The stretch of target that the binder covers is almost entirely helical and falls into two parts. One, near the start of the chain, offers nonpolar and aromatic side chains among acidic and basic ones. The other, in the second half, offers a broader greasy surface edged with arginine and lysine. The target is the RNA polymerase sigma factor 70 region 4 type 2 domain-containing protein from Hymenobacter. In sigma-70 factors, region 4 is the part that recognizes the promoter's -35 element.

Target sequence: MTADEQHSVQLWERFRGGEAAALAMLFELHYEALFNYGVKLTGDEELVKDSIQNLFQKLWRRRQGVRAIQIVKAYLFKALRHHLGDEIKLVKQRRYLLPLSADSFEVTYSHEEFLIAEQTDAEQQALLLAAINQLSNRQREALYLRFFDGFPYERIAEVMSLNTQSVRNLVFNALQAIRKVMKASWALDR

Starting binder: RLEEILEEDPDIKNDPDLRRIVRQLIKIFAANYRRYPPDFKSAGDPGFIERFIRRFLGDDDDDDDR

Predicted starting complex, target first:
């Protein structure tokens, strides 16, 4: 258990004991990760901001029934995902779990610096981005949770409401699909 | 942390292609990360945290609003 995870558990126990400041500290500590995850799921910043606030309001109102937990971040991700899923069902807008795009890379930053630094690197990163964007929404989400947020498979399964083997399959199949695309590029790069 | 993830997964740790892909995935995800917390920048303001706490204490209703 990392020091950050340990700190979150300590704040969680203080919050369960009725300390409102501990909940505010948990909000501040986890807001950035929750916001980025929610925007990756929905593409709607205002919806995500509202959902995170509603999540923490609900936690406070129901604090007497809140249980001890081992990984606070995973619990919060699951709760946010569930809340956003309900909101998305009510709005029949597509583009949920949106593909990554050039706009996400701040075009001004990456275009010139990317090309100057290494042309082969830029071509492979563009190809990788294209490969990621061809994956299913569940595959992209599992890759994000596994490799960017660093969750073990069991916690991803809790967040996504899947069994652990299904998550392992999502991640493995996603990586294999990406490898198929990238190997052609690597062969040319020999 | 990344190296721990790469070493923990038996399907990945022994596959040079997958290790290379995972390293590149993390670069792409990281490049997207810092654009989205505008309200969090203001959340470093203690006043924001205090307003958040006051709203959730449940006794912040304005009785004279009626």
């Amino acid at each position: 258990m990392t020091a950050d995870e340990q700190h979150s558990v300590q704040l969680w126990e203080r919050f369960r004991g009725g300390e409102a400041a501990a909940l505010a500290m948990l909000f501040e500590l986890h807001y950035e990760a929750l916001f980025n995850y929610g925007v990756k799921l929905t593409g709607d910043e205002e919806l995500v901001k509202d959902s995170i606030q509603n999540l923490f309001q609900k936690l406070w109102r129901r604090r007497q029934g809140v249980r001890a937990i081992q990984i606070v971040k995973a619990y919060l991700f699951k709760a946010l995902r569930h809340h956003l899923g309900d909101e998305i069902k009510l709005v029949k807008q597509r583009r949920y779990l949106l593909p990554l795009s050039a706009d996400s890379f701040e075009v001004t930053y990456s275009h010139e610096e990317f090309l100057i630094a290494e042309q082969t690197d830029a071509e492979q990163q563009a190809l990788l981005l294209a490969a990621i964007n061809q994956l299913s929404n569940r595959q992209r989400e599992a890759l994000y949770l596994r490799f960017f947020d660093g969750f073990p498979y069991e916690r991803i399964a809790e967040v996504m409401s899947l069994n652990t083997q299904s998550v392992r399959n999502l991640v493995f199949n996603a990586l294999q699909a990406i490898r198929k695309v990238m190997k052609a590029s690597w062969a040319l790069d020999r | 942390r990344l190296e721990e993830i790469l070493e923990e997964d038996p399907d990945i740790k022994n596959d040079p292609d997958l290790r290379r892909i995972v390293r590149q995935l993390i670069k792409i995800f990281a490049a997207n990360y810092r654009r989205y917390p505008p309200d969090f920048k203001s959340a470093g303001d203690p006043g924001f945290i205090e307003r958040f706490i006051r709203r959730f204490l449940g006794d912040d209703d304005d009785d004279d609003d009626r």

The starting binder is a 66-residue minibinder. Its helix 2, roughly residues 17 to 32, lies along the target's second half, against residues such as L128, L143, F147, F148 and W186. Its helix 3, from about 48 to 56, sits on the first half, near A20, A24 and F27. A loop joins the two helices and runs past E32, N36 and K40. Everything said here about structure and binding is computed from models; none of it has been tested at the bench.

## Trial 1: positions 33 and 36

If Y is changed to E at position 33 and Y to A at position 36, the predicted verdict for binding is a plain improvement. Both residues lie in the loop after helix 2. In the start, Y33 rests on target E32, N36 and F148, while Y36 has no steady contact. E33 keeps N36 and F148, and adds a salt bridge to K40 and a hydrogen bond to Y144. A36 settles against Y31, E32 and F35, and its backbone hydrogen-bonds to E32. An acid beside a lysine is a plausible part of the gain, but the two mutations are not separated. Both carry forward, and this design becomes the reference.

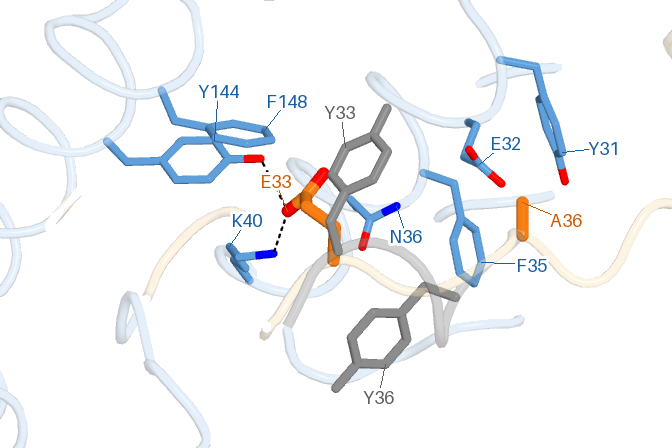
Close-up of Y to E at position 33 and Y to A at position 36, old side chains gray, new ones orange, with target residues including E32, K40, Y144 and F148 in blue. Throughout, dashed lines are the polar contacts of just the one model drawn; some don't hold up in repeat predictions, and the text doesn't count them.

## Trial 2: positions 17 and 27

The modeled complex suggests that D to L at position 17 with K to H at position 27, versus the reference, leaves binding about unchanged. Both positions are in helix 2. D17 lies against target R179 and W186; L17 keeps both and also touches K183. Position 27 has only a faint contact either way, with F114 before and Q125 after. L gives up the acid's charge but can still cover W186, which may be why little changes. The reference stays.

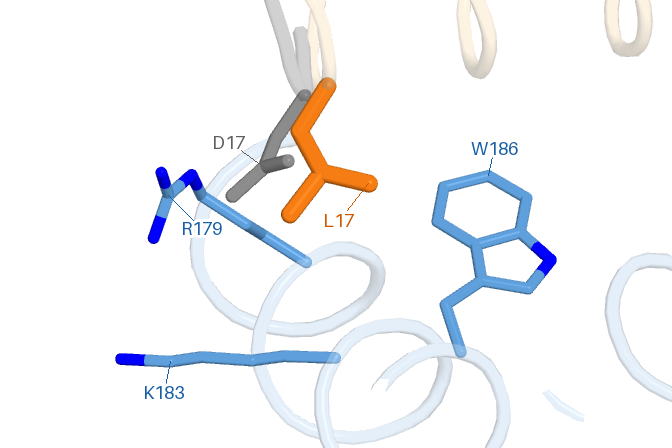
Close-up of D to L at position 17, with target R179, K183 and W186.

## Trial 3: positions 33 and 56

Bearing R in place of E at position 33 and Q in place of F at position 56, the binder is predicted to bind with about the same strength. R33 gives up the salt bridge to K40 and the contacts with N36 and Y144, keeps F148, and its side chain hydrogen-bonds to that residue's backbone. In helix 3, F56 packs against target F27 and Q53, whereas Q56 only grazes Q57. The whole binder also shifts in the model, and L2 now reaches F147 and G150. The contacts don't explain why such losses cost so little. The reference is unchanged.

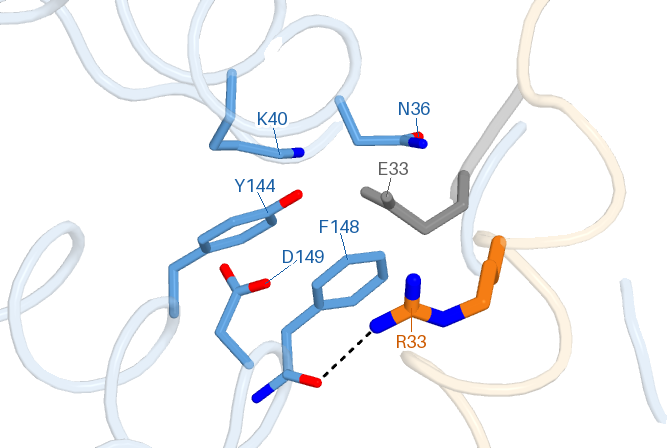
Close-up of E to R at position 33, with target N36, K40, Y144, F148 and D149.

## Trial 4: positions 33 and 43

Per the model, binding after E to D at position 33 and A to G at position 43, relative to the reference, moves downward. D33 keeps the acid and every contact E33 had, including the salt bridge to K40. G43, also in the loop, keeps its backbone hydrogen bond to target E28. What disappears lies nearby: N32's hydrogen bond to K40, and R34's links to N36 and E45. The shorter acid or the more flexible glycine could be disturbing the loop, but the contacts don't settle which. The reference stays.

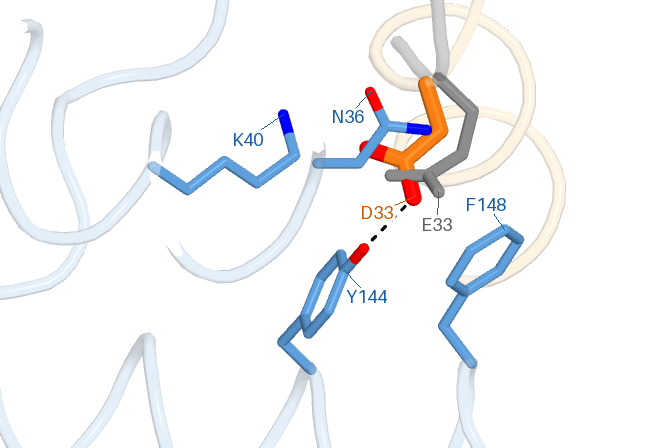
Close-up of E to D at position 33, with target N36, K40, Y144 and F148.

## Trial 5: positions 32 and 56

If N is changed to G at position 32 and F to Y at position 56, the predicted verdict for binding is impairment. N32 closes helix 2 and hydrogen-bonds to target K40; G32 has no side chain to do so and barely meets that lysine. Y56 holds on to Q53 and Q57 but leaves F27. Next door, E33 loses its salt bridge to K40 and its contact with Y144. Losing the polar side chain at 32 is a likely contributor, though Y56 came with it. Neither mutation is kept.

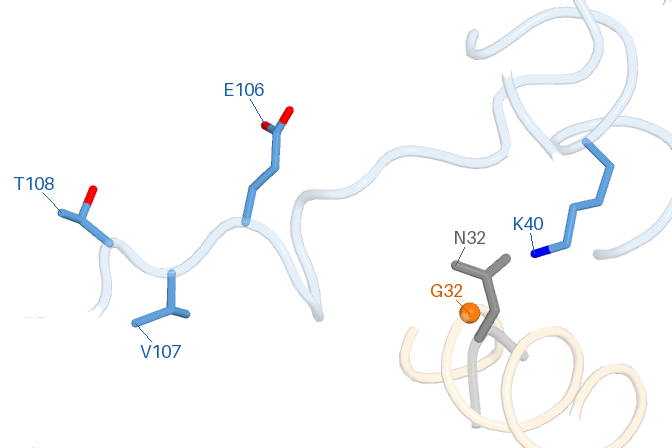
Close-up of N to G at position 32, with target K40, E106, V107 and T108.

## Trial 6: positions 34 and 53

The modeled complex suggests that R to Q at position 34 with I to V at position 53, versus the reference, loosens binding to the target. In the loop, R34 forms a salt bridge with target E45, and its backbone hydrogen-bonds to N36. Q34 keeps the backbone bond and leans on F35 and V39, but being neutral it cannot form the salt bridge. In helix 3, the smaller V53 hardly reaches A20, where I53 packs. E33 also loses its salt bridge to K40. The lost charge at 34 probably matters, but the pair is not separated. The reference stays.

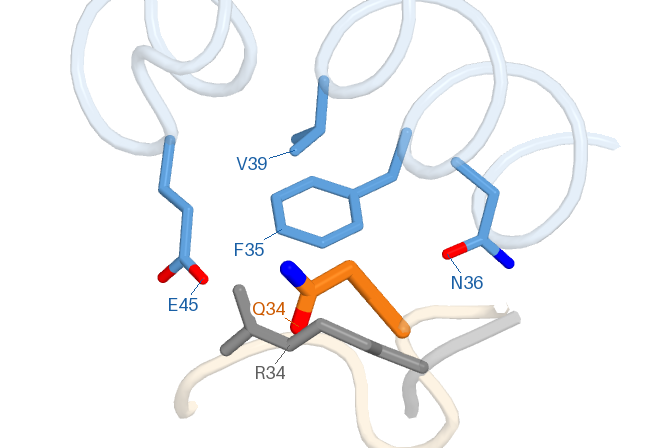
Close-up of R to Q at position 34, with target F35, N36, V39 and E45.

## Trial 7: positions 20 and 28

Bearing Q in place of R at position 20 and T in place of I at position 28, the binder is predicted to bind less strongly. Both face the target from helix 2. R20 hydrogen-bonds to Q124 and lies on W186; Q20 has no steady contact. I28 is buried among F114, L128, L129 and I132; T28 trades all four for a hydrogen bond to Q125. A polar side chain suits that greasy pocket poorly, which is a likely reason, though Q20 may contribute. The reference is retained.

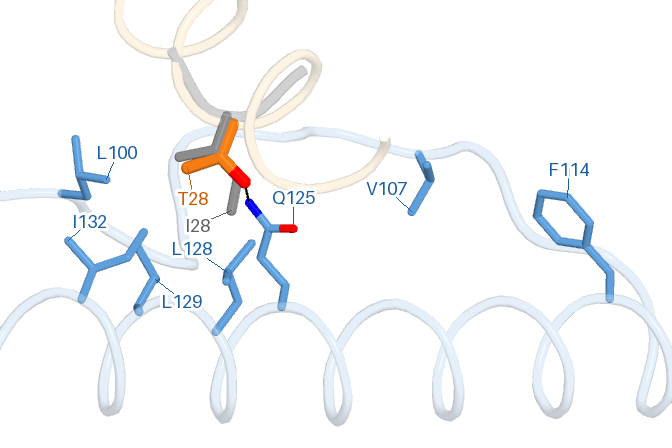
Close-up of I to T at position 28, with target residues including F114, Q125, L128, L129 and I132.

## Trial 8: positions 27 and 29

Per the model, binding after K to F at position 27 and F to T at position 29, relative to the reference, moves sharply downward. Binder F29, in the middle of helix 2's contact face, packs against target L143, Y144 and F148; T29 keeps only F148. The new F27 on the binder finds target Q119, a polar partner. The pose shifts, and I12, R20 and Q24 lose contacts with F147, Q124 and L128. Swapping a large aromatic ring for a small polar side chain probably accounts for much of this, though the two mutations were made together. The reference stays.

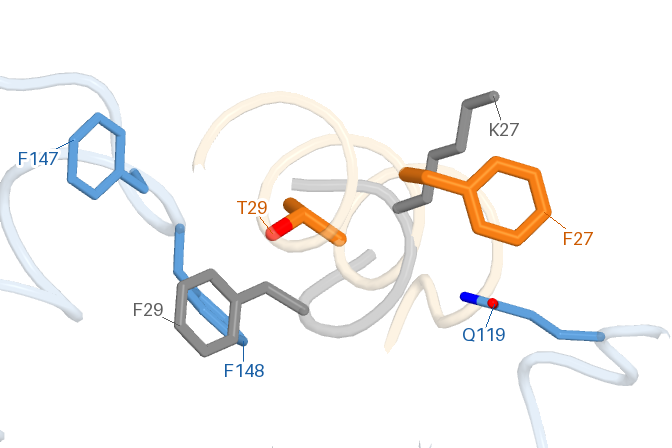
Close-up of F to T at position 29 and K to F at position 27, the old binder laid onto the new pose, with target Q119, F147 and F148.

## Trial 9: positions 5 and 29

If I is changed to V at position 5 and F to Y at position 29, the predicted verdict for binding is impairment. V5, in helix 1, still packs against target R146 and F147 and adds a backbone hydrogen bond to R146. Y29 keeps Y144 and F148, gains F147 and loses L143. The ring survives, but its added hydroxyl may sit badly in mostly nonpolar surroundings. Contacts from I12, R20 and Q24 also vanish, so position 29 cannot take all the blame. The mutations are dropped.

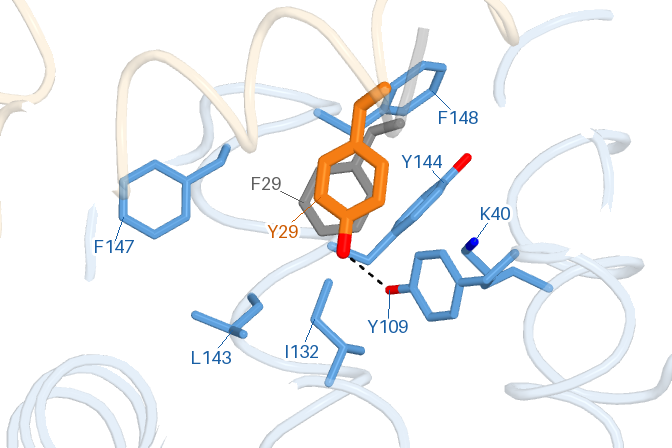
Close-up of F to Y at position 29, with target residues including L143, Y144, F147 and F148.

## Trial 10: positions 56 and 64

The modeled complex suggests that F to W at position 56 with D to E at position 64, versus the reference, does not noticeably change binding to the target. W56 keeps everything F56 had: target F27 and Q53, plus the backbone hydrogen bond to Q57. Position 64, in the acidic tail, touches nothing before or after. One aromatic ring replaces another, and one acid another, so a small effect is unsurprising. The reference stays.

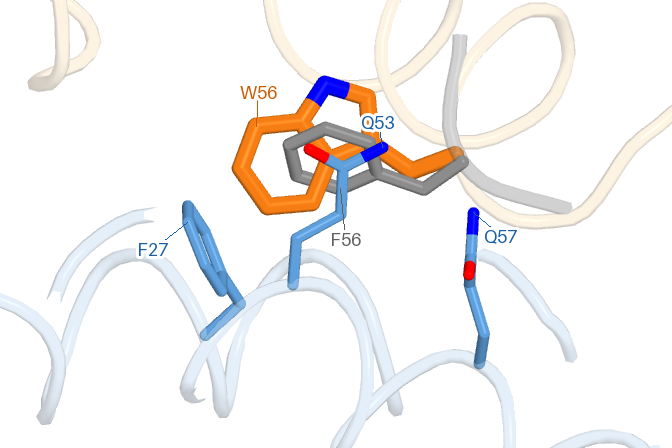
Close-up of F to W at position 56, with target F27, Q53 and Q57.

## Trial 11: positions 29 and 48

Bearing I in place of F at position 29 and W in place of F at position 48, the binder is predicted to bind less strongly. I29 is nonpolar and still meets target Y144 and F148, but no longer L143. At the start of helix 3, W48 keeps A24 and E28 while exchanging F27 for M25. N32 loses its hydrogen bond to K40. The missing ring at 29 may leave the pocket less well filled, although W48 could share the cost. The reference is unchanged.

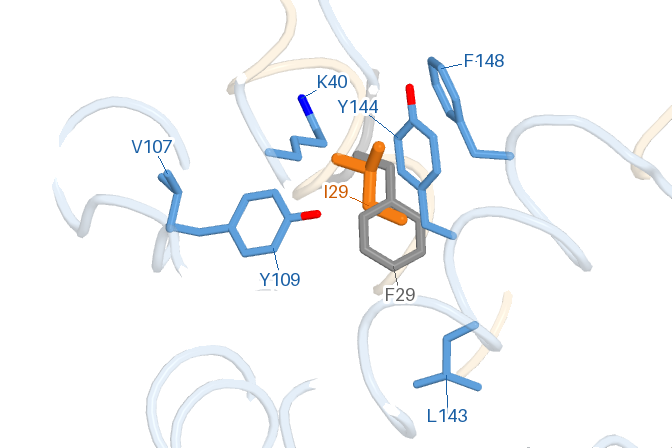
Close-up of F to I at position 29, with target residues including K40, L143, Y144 and F148.

## Trial 12: positions 20 and 28

Per the model, binding after R to V at position 20 and I to V at position 28, relative to the reference, moves neither up nor down to any clear degree. V20 loses the hydrogen bond to target Q124 and the contact with W186. V28 keeps F114, L128, L129 and I132, and also meets Y109. V is smaller than I but just as nonpolar, which probably lets it serve in this pocket. The reference stays.

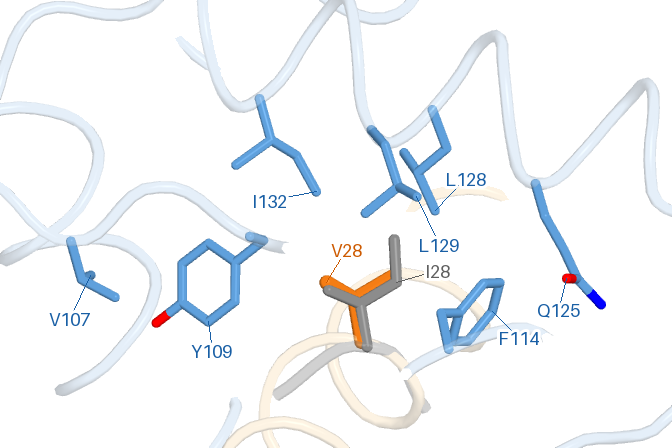
Close-up of I to V at position 28, with target residues including Y109, F114, L128, L129 and I132.

## Trial 13: positions 17 and 64

If D is changed to M at position 17 and D to Y at position 64, the predicted verdict for binding is essentially no change. M17 lies over target R179, K183 and W186, much as an aliphatic side chain would. Y64 stays clear of the target, as D64 does. D9 loses its salt bridge to R146, with no visible penalty. The long nonpolar side chain at 17 may offset the lost acid by covering W186. Neither mutation is adopted.

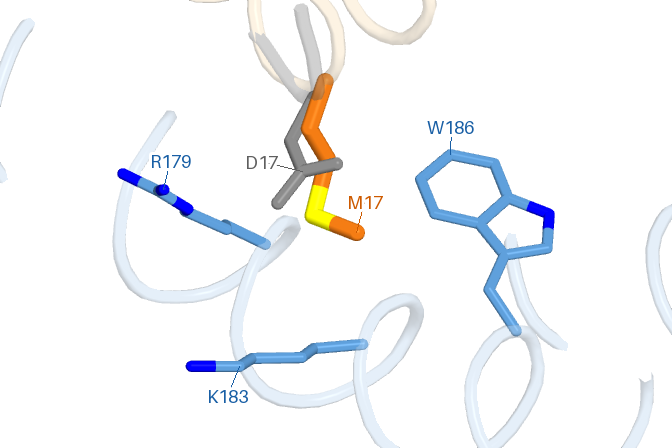
Close-up of D to M at position 17, with target R179, K183 and W186.

## Trial 14: positions 22 and 32

The modeled complex suggests that V to I at position 22 with N to M at position 32, versus the reference, leaves binding about the same. I22, in mid-helix 2, keeps V22's contacts with target F147 and L175. M32 gives up the hydrogen bond to K40 but packs against that lysine and Y109. Contact made by a longer side chain may stand in for the polar bond. The reference stays.

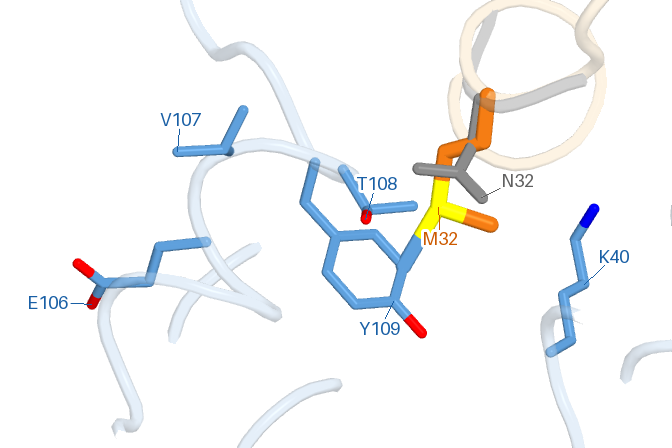
Close-up of N to M at position 32, with target residues including K40, T108 and Y109.

## Trial 15: positions 20 and 64

Bearing E in place of R at position 20 and E in place of D at position 64, the binder is predicted to bind with about the same strength. E20 reverses the charge, loses the hydrogen bond to target Q124 and only skims W186. E64 remains out of contact. R20 sits near the end of the interface, and its contacts may simply contribute little. The reference is kept.

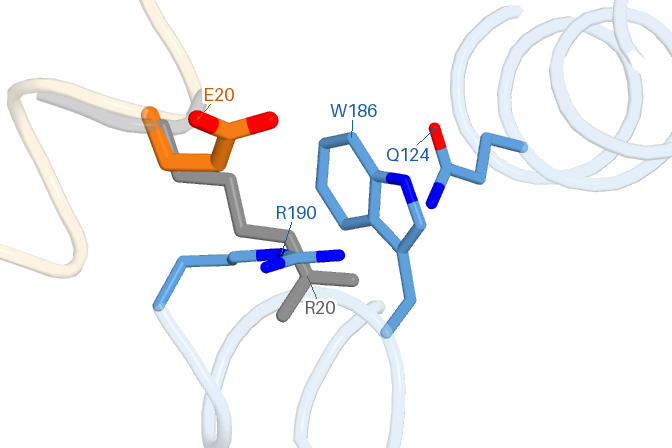
Close-up of R to E at position 20, with target Q124, W186 and R190.

## Trial 16: positions 26 and 37

Per the model, binding after I to Y at position 26 and P to Y at position 37, relative to the reference, moves plainly upward. In helix 2, I26 packs against target F147; Y26 turns to F148 instead, where A30 joins it. In the loop, P37 rests on F35, while Y37 makes only a slight contact with Y31. L2 also gains F147, and P38 gains F27. An aromatic side chain against F148 is the likelier source of the gain, but the two mutations are not tested apart. Both carry forward with E33 and A36 as the new reference.

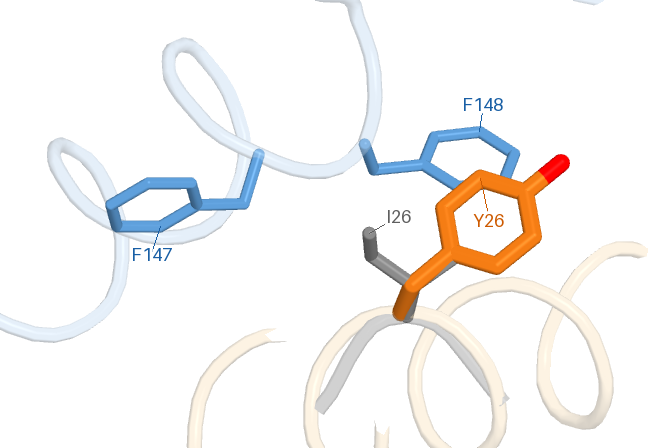
Close-up of I to Y at position 26, with target F147 and F148.

## Trial 17: positions 28 and 49

If I is changed to L at position 28 and I to V at position 49, the predicted verdict for binding is about no change. L28 keeps target Y109 and L128 but leaves F114, L129 and I132. V49, in helix 3, keeps A21 and A24 and loses M25. Both replacements are nonpolar, which may be why the thinner contact is tolerated. The reference stays.

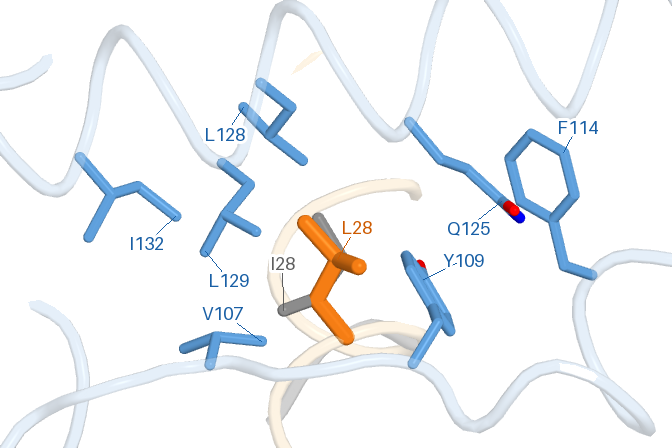
Close-up of I to L at position 28, with target residues including Y109, F114, L128, L129 and I132.

## The final design

The overall best is the design from trial 16, which carries E33, A36, Y26 and Y37. It is predicted to bind far better than the start, and the model is confident of its interface.

Final binder: RLEEILEEDPDIKNDPDLRRIVRQLYKIFAANERRAYPDFKSAGDPGFIERFIRRFLGDDDDDDDR

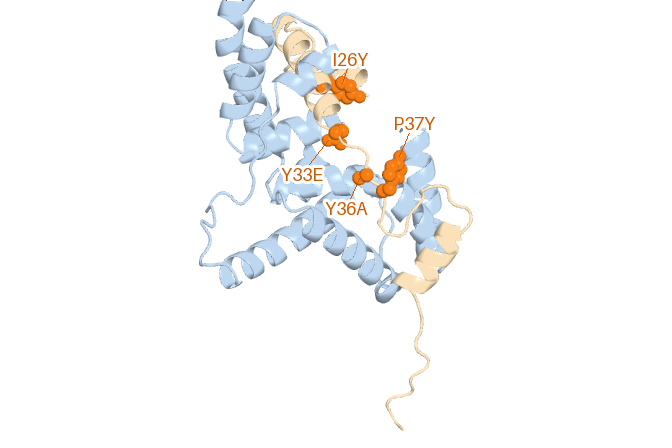
The whole final complex, target pale blue and binder pale orange, with the side chains that differ from the start as orange spheres.

## What this target wants from a binder

The predictions favor a nonpolar helix 2 laid against the target's second half. Position 29 looks the most demanding: Y, I and T all accompany weaker predicted binding, T by far the most, so F is the choice to keep. Position 28 wants a nonpolar side chain; I, V and L all serve, while T coincides with a loss. At 26, Y against F148 is favored, with the caution that it arrived together with Y37.

Where the loop passes K40 and Y144, E at 33 is a good choice, but not a proven requirement: R scores about the same alongside another mutation, and D does worse alongside one. At 32, a side chain that can reach K40 seems useful, since N and M both hold up and G does not. R at 34, paired with E45, is worth keeping.

Other places are more forgiving. Position 17 accepts D, L or M over R179 and W186. Position 20 tolerates V and E, and position 56 tolerates W and even Q, although Q at 20 and Y at 56 each appear in a weaker pair. Position 64 touches nothing, so effort is better spent elsewhere.

The things to avoid are polar side chains in the pocket around L128 and I132, loss of the phenylalanine ring at 29, and a bare glycine beside K40. Most of these mutations were made in pairs, so each lesson is a lead for single-mutation tests.